# Side-chain swaps in a minibinder against an Actinomycetes cupin protein

The target is an (S)-ureidoglycine aminohydrolase cupin domain-containing protein from Actinomycetes.

Target sequence: MVGDKAVGEVHWVRTTAADEGKTLFIGLWRSDEQTFPYPFNQDETIHVLEGELLVEYPSGEKVTFVAGDIASFTKGTTTTWTVVKPFKKLFVISD

Starting binder: SNEWTLWFAFGMSEEFMKEARELKEKYPDDKKKLMKALRKLFEEKYGYADDEDILVFYYLYLRN

All structures and binding effects here were predicted by computer, not measured.

## Trial 1: E52D/Y59E

The E52D/Y59E swaps left predicted affinity about the same. Both sit in the binder's third helix. D52 kept the glutamate's contacts with target W12 and T15. E59 lost the tyrosine's contact with target T23 and put a like charge near D19, but hydrogen-bonded to the A18 backbone. New contacts from binder F10 and L55 may have compensated. The starting design remained the parent.

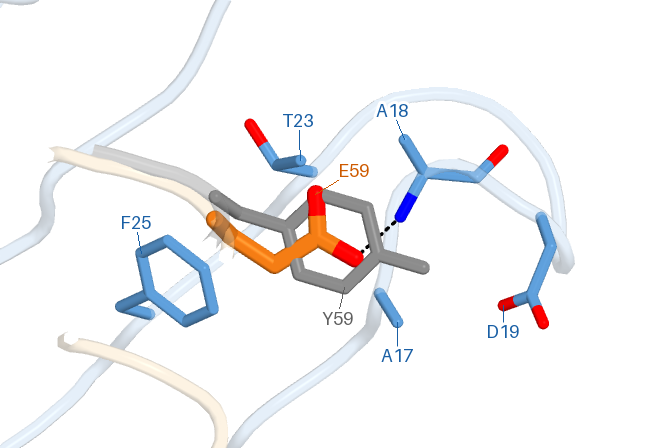
Y59E near target A17, A18, D19, T23 and F25, with the old side chain gray, the new one orange and target residues blue. Each close-up shows one of several predicted models, with close polar atoms joined by dashes; some don't hold up in repeat predictions, and the text doesn't count them.

## Trial 2: W4F

Taken alone, W4F was predicted to bind less tightly than the parent. In the loop before the binder's strand, W4 lay against target E9, V10, H11, L28, W29 and R30. Phenylalanine reached all but W29, suggesting that the larger indole ring filled this site better. W4 stayed.

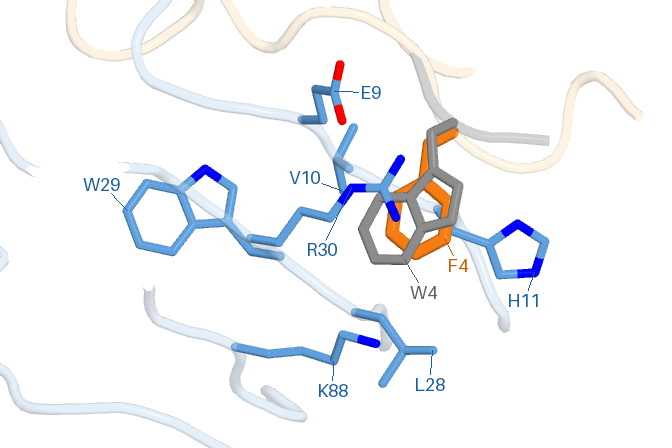
W4F among target E9, V10, H11, L28, W29, R30 and K88.

## Trial 3: T5E/L60F

For T5E/L60F, the computed verdict was strongly unfavorable, and the binder could not be placed reliably. In the parent, strand residue T5 paired its backbone with target V10, while helix residue L60 rested against target F25, Q42 and I93. Glutamate favors strands less than threonine does, and phenylalanine might have crowded the helix contact. Either could have been responsible, and neither was kept.

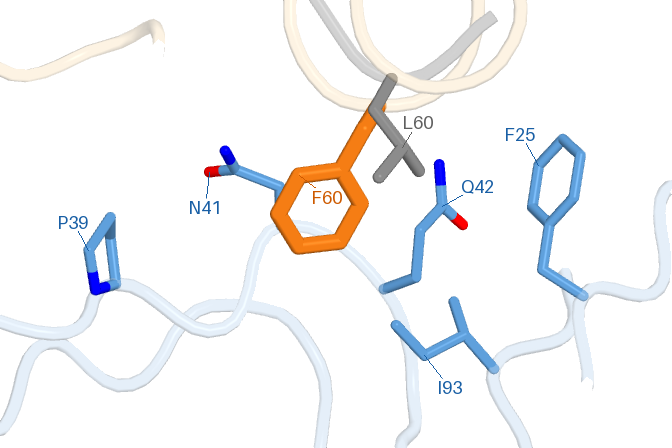
L60F beside target F25, P39, N41, Q42 and I93.

## Trial 4: T5V/D53Y

The binder bearing T5V/D53Y underperformed the parent in the prediction. V5 preserved the backbone pairing with target V10. On the third helix, D53 had hydrogen-bonded to target W12, which the bulky tyrosine only grazed. Losing that bond was a plausible cause, although the swaps came together. Both were dropped.

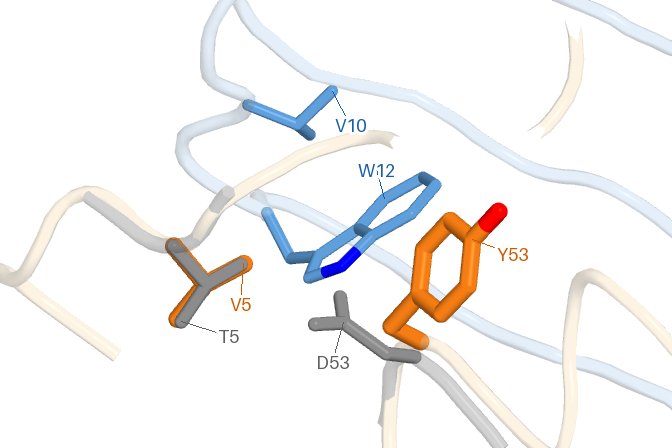
T5V and D53Y with target V10 and W12.

## Trial 5: L6A/F8H

L6A/F8H was expected to make binding neither stronger nor weaker. Alanine only brushed target A6, where the strand leucine had rested. In the following loop, histidine retained the phenylalanine's contact with target A6 but lost D4 and K5. Binder F10 meanwhile reached target V7, F36 and Y38, perhaps offsetting these losses. The parent was unchanged.

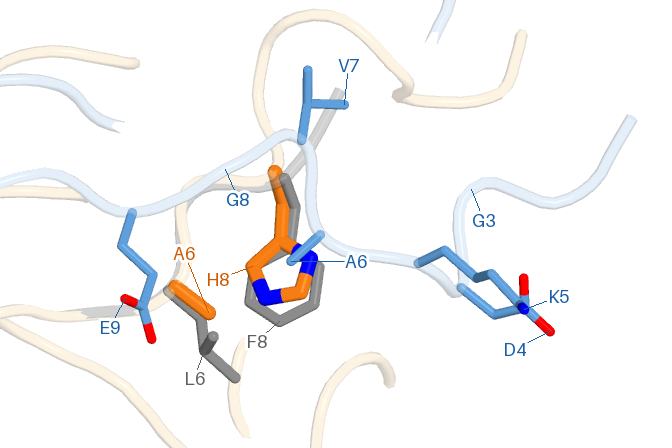
F8H and L6A along target G3 through E9.

## Trial 6: L6W/L55A

Built from the parent, L6W/L55A was the weaker binder in the model. Tryptophan extended the strand's contact from target A6 to G8 and E9, while alanine gave up the helix leucine's slight touch on target T15. Binder G11 and S13 also gained hydrogen bonds to target D4, so the contacts did not readily explain the decline. The pair was discarded.

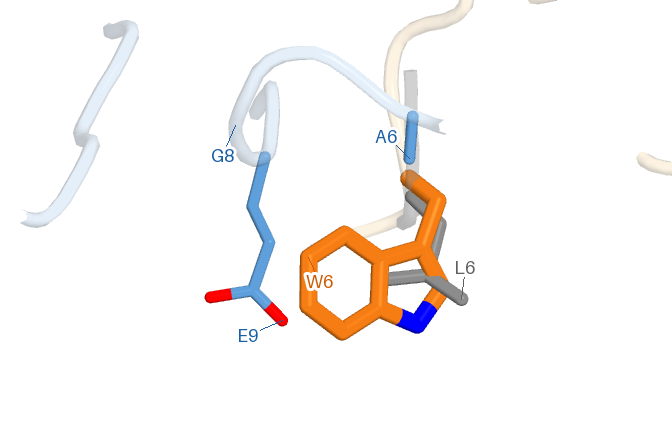
L6W over target A6, G8 and E9.

## Trial 7: W4V/T5Y

The W4V/T5Y swaps severely compromised predicted affinity, leaving no trustworthy binding arrangement. Valine could hardly cover the target surface that W4 occupied, including L28, W29 and R30, which fitted the earlier cost of phenylalanine there. Tyrosine might also have disturbed the pairing of binder position 5 with target V10. Neither swap was retained.

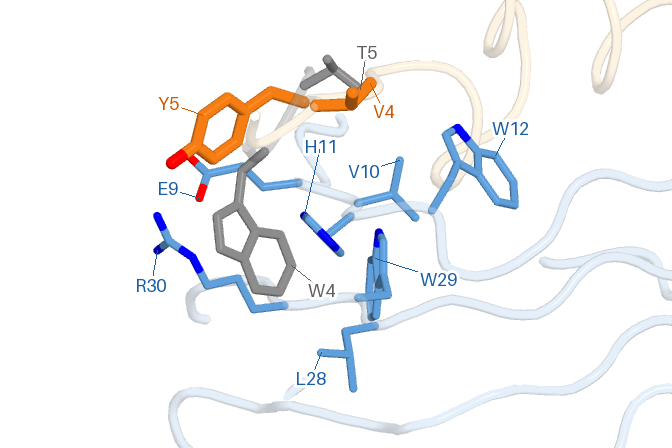
W4V and T5Y near target E9 through W12 and L28 through R30.

## Trial 8: M12L/D53S

The M12L/D53S variant was predicted to bind more tightly than the parent. Loop residue 12 traded its contact with target P37 for a glancing one with G3. S53 kept the hydrogen bond to target W12 with a smaller, uncharged side chain, which may be easier to bury. Binder T5 also settled against target V10, and binder F10 against V7 and F36. Neither swap could be credited alone, and together they made the new parent.

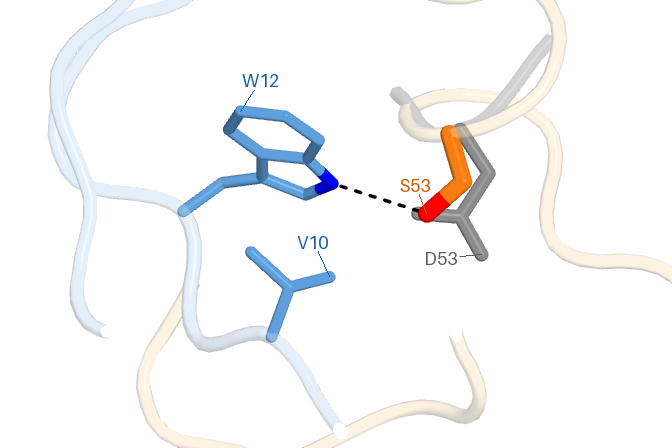
D53S beside target V10 and W12.

## Trial 9: V56P

For V56P, the predicted verdict was heavily unfavorable, with no dependable model of the complex. V56 had nestled against target W12, T15 and F25 from within the third helix. Proline lacks the backbone NH needed for helical hydrogen bonding, so it probably distorted this binding surface. Valine stayed.

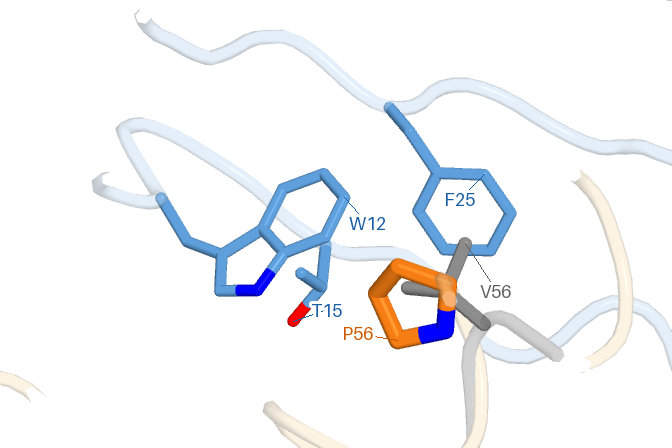
V56P facing target W12, T15 and F25.

## Trial 10: D50M

The binder bearing D50M fell far below the parent in the prediction and could not be docked convincingly. D50 had only skimmed target W12, so direct contacts did not explain the loss. It sits in the loop before the third helix, where aspartate may have stabilized the helix's start in a way methionine could not. D50 was kept.

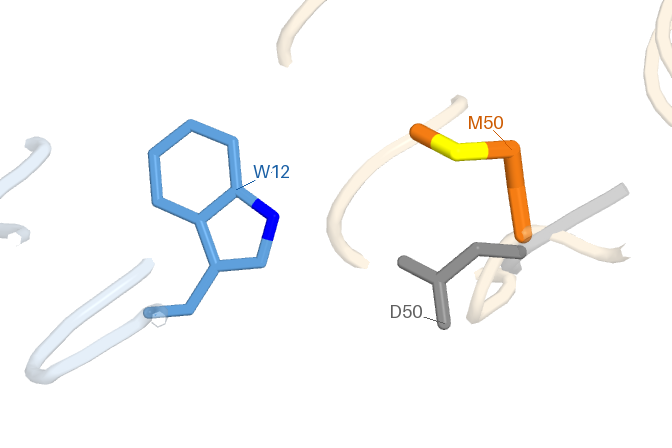
D50M near target W12, with the variant laid onto the earlier design's pose.

## Trial 11: L6R/L62I

L6R/L62I was expected to weaken binding. Arginine touched target A6 just as the strand leucine had, without adding a salt bridge. Helix position 62 made no lasting target contact with either side chain, but nearby binder L60 lost target I93. A small shift of the helix was one possible explanation. The parent stood.

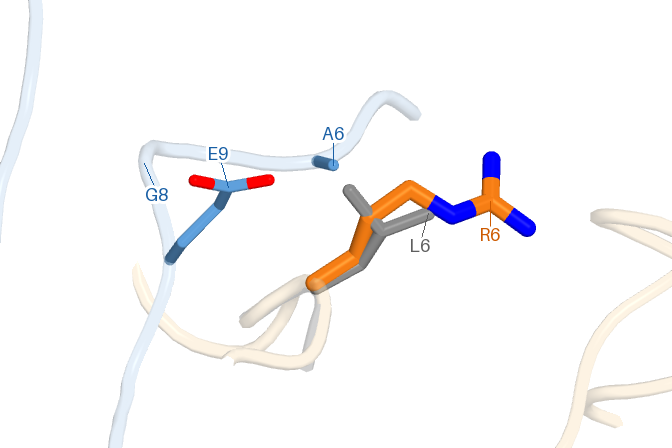
L6R near target A6, G8 and E9.

## Trial 12: N2G/W7R

Derived from the parent, N2G/W7R was by far the weaker binder in the model. G2, near the binder's N-terminus, only grazed target H11. In the strand, arginine kept the backbone pairing with target G8 and reached W29, but lost the tryptophan's pairing with V7 and contact with W12. Binder T5 and F8 also lost contacts. A flexible, charged side chain probably suited this nonpolar patch poorly, though N2G could have contributed. Both were dropped.

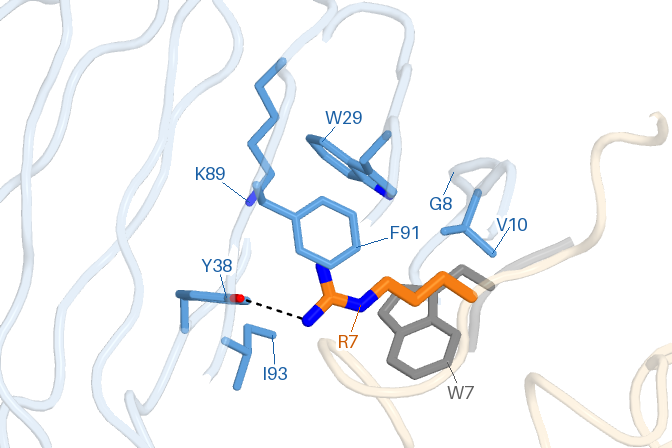
W7R among target G8, V10, W29, Y38, K89, F91 and I93.

## Trial 13: W4F

On the M12L/D53S parent, W4F reduced predicted affinity. Phenylalanine missed target W29 again, along with K88, which the tryptophan now reached. Binder T5 and F10 lost contacts too, suggesting that the indole helped seat the neighboring strand and loop. W4 was retained.

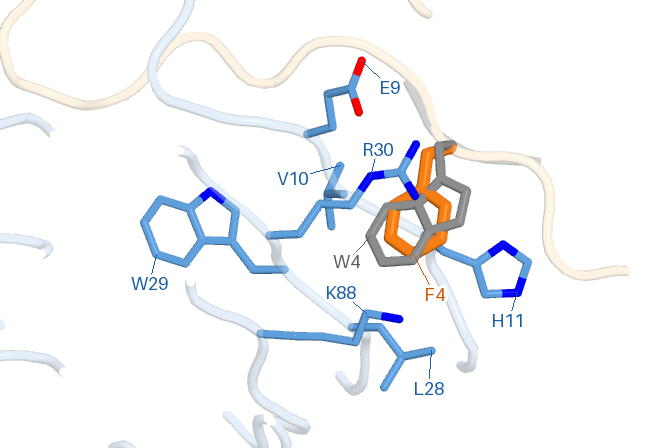
W4F with target E9, V10, H11, L28, W29, R30 and K88.

## Trial 14: T5V/F10P

The T5V/F10P variant was predicted to bind more tightly than the parent. V5 preserved threonine's backbone pairing and side-chain contact with target V10. Proline gave up the loop phenylalanine's contacts with target V7, W29, F36 and Y38, and binder L60 lost several too, while binder A9 reached target V7 and binder L12 reached P39. This exchange did not clearly explain the gain; proline may have stiffened the loop usefully. The pair was carried forward, and valine's tolerance here pointed toward D53Y as the problem in trial 4.

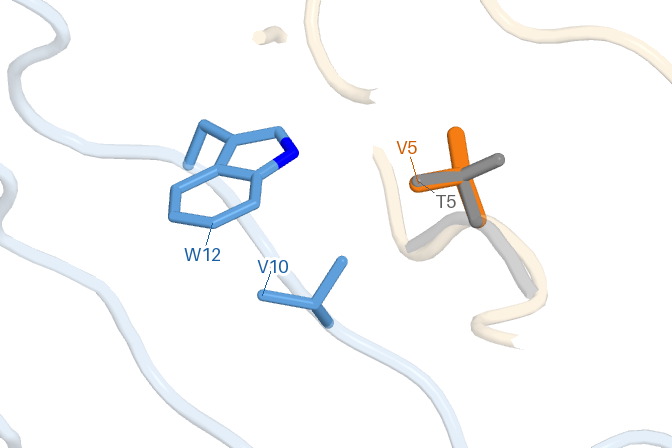
T5V beside target V10 and W12.

## Trial 15: L55K

For L55K, the computed verdict was favorable. Leucine at this third-helix position had made no consistent target contact. Lysine lay against target T15 and hydrogen-bonded to both its side chain and its backbone. A long side chain with a donor at its tip apparently suited this polar spot, outweighing a lost bond between binder S1 and target W12. This became the parent.

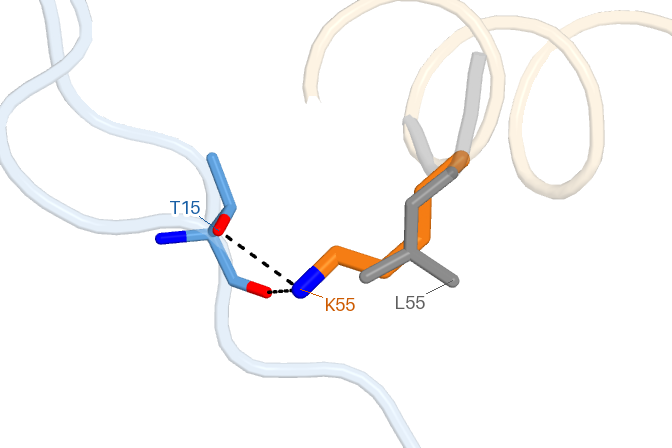
L55K next to target T15.

## Trial 16: F8Y/Y59E

The binder bearing F8Y/Y59E underperformed the parent computationally. Y8 added a hydrogen bond from the loop to the target G3 backbone. E59 retained only target F25, losing the tyrosine's contacts with A17, A18 and T23 and its hydrogen bond to D19. Salt bridges from binder K31 to target D19 and binder R63 to target D95 also vanished. These losses could explain the result, although Y59E had been tolerated alongside E52D in trial 1. Neither swap was kept.

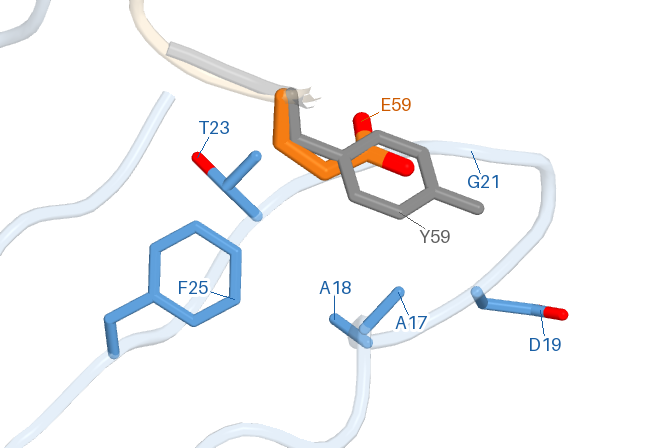
Y59E near target A17, A18, D19, G21, T23 and F25.

## Trial 17: K55P

K55P was expected to make binding much weaker, and no credible complex emerged. Proline could not supply the lysine's hydrogen bonds to target T15. Since leucine had been tolerated without them, disruption of the third helix was the likelier cause, as with V56P. K55 stayed.

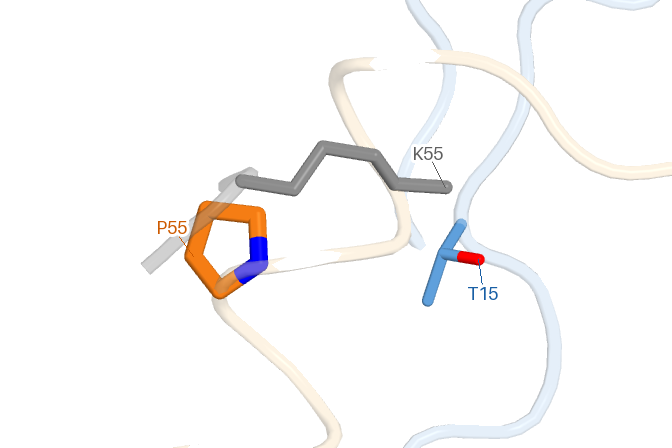
K55P next to target T15.

## Trial 18: F8Y/E52D

Made from the parent, F8Y/E52D was the weaker binder in the prediction. Y8 kept the loop's contacts with target K5 and A6 and added D4. D52 retained the glutamate's interactions with target W12 and T15, but binder K55 lost its hydrogen bond to the T15 side chain. The shorter acid may have altered the lysine's position, though F8Y, shared with trial 16, was also a suspect. The pair was dropped.

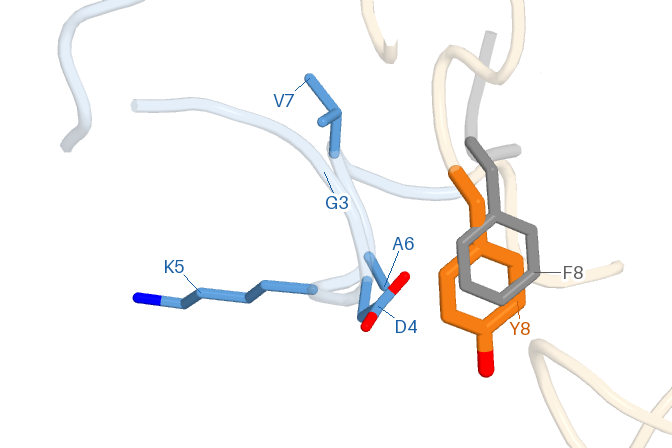
F8Y alongside target G3 through V7.

## The final design

The best design carried T5V/F10P/M12L/D53S/L55K and was predicted to bind far better than the start, with a confidently modelled interface. In this model, binder P10 did touch target F36 and Y38, and binder L60 again met F25, Q42 and I93, so their absence in trial 14 deserved caution.

Final binder: SNEWVLWFAPGLSEEFMKEARELKEKYPDDKKKLMKALRKLFEEKYGYADDESIKVFYYLYLRN

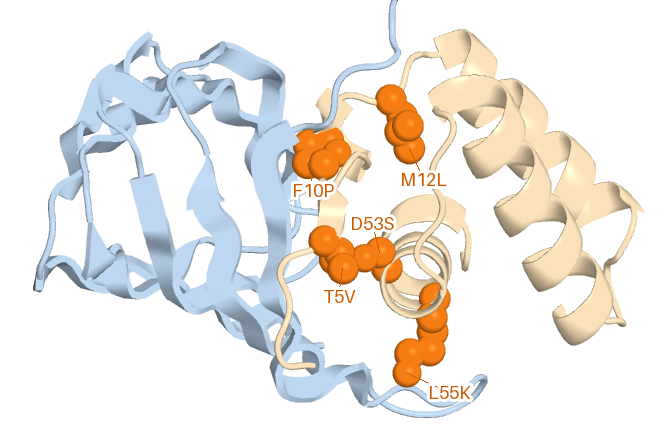
The whole final complex, with the target pale blue, the binder pale orange and side chains that differ from the start as orange spheres.

## What this target wants from a binder

The predictions favored a short binder strand paired with target V7, G8 and V10, supported by tryptophans at binder positions 4 and 7. W4 had the clearest evidence, since even phenylalanine fell short twice. Position 5 accepted the β-branched threonine and valine. Larger side chains at position 6 brought no benefit in the pairs tried, while P10 and L12 each arrived as half of an improvement.

On the third helix, the predictions favored hydrogen-bonding side chains facing target W12 and T15: glutamate at 52, a small polar residue at 53 and lysine at 55, the only lone swap predicted to improve binding. Hydrophobic V56 and L60 covered target F25, as did Y59, whose importance was less certain. Binder K31 and R63 supplied positive charges opposite target D19 and D95.

The predictions argued against shrinking W4, putting proline at 55 or 56, or replacing D50 with methionine despite its minimal target contact. Arginine at 7, tyrosine at 8 or 53, glutamate or tyrosine at 5, and phenylalanine at 60 also looked risky, though each was tried only with another swap.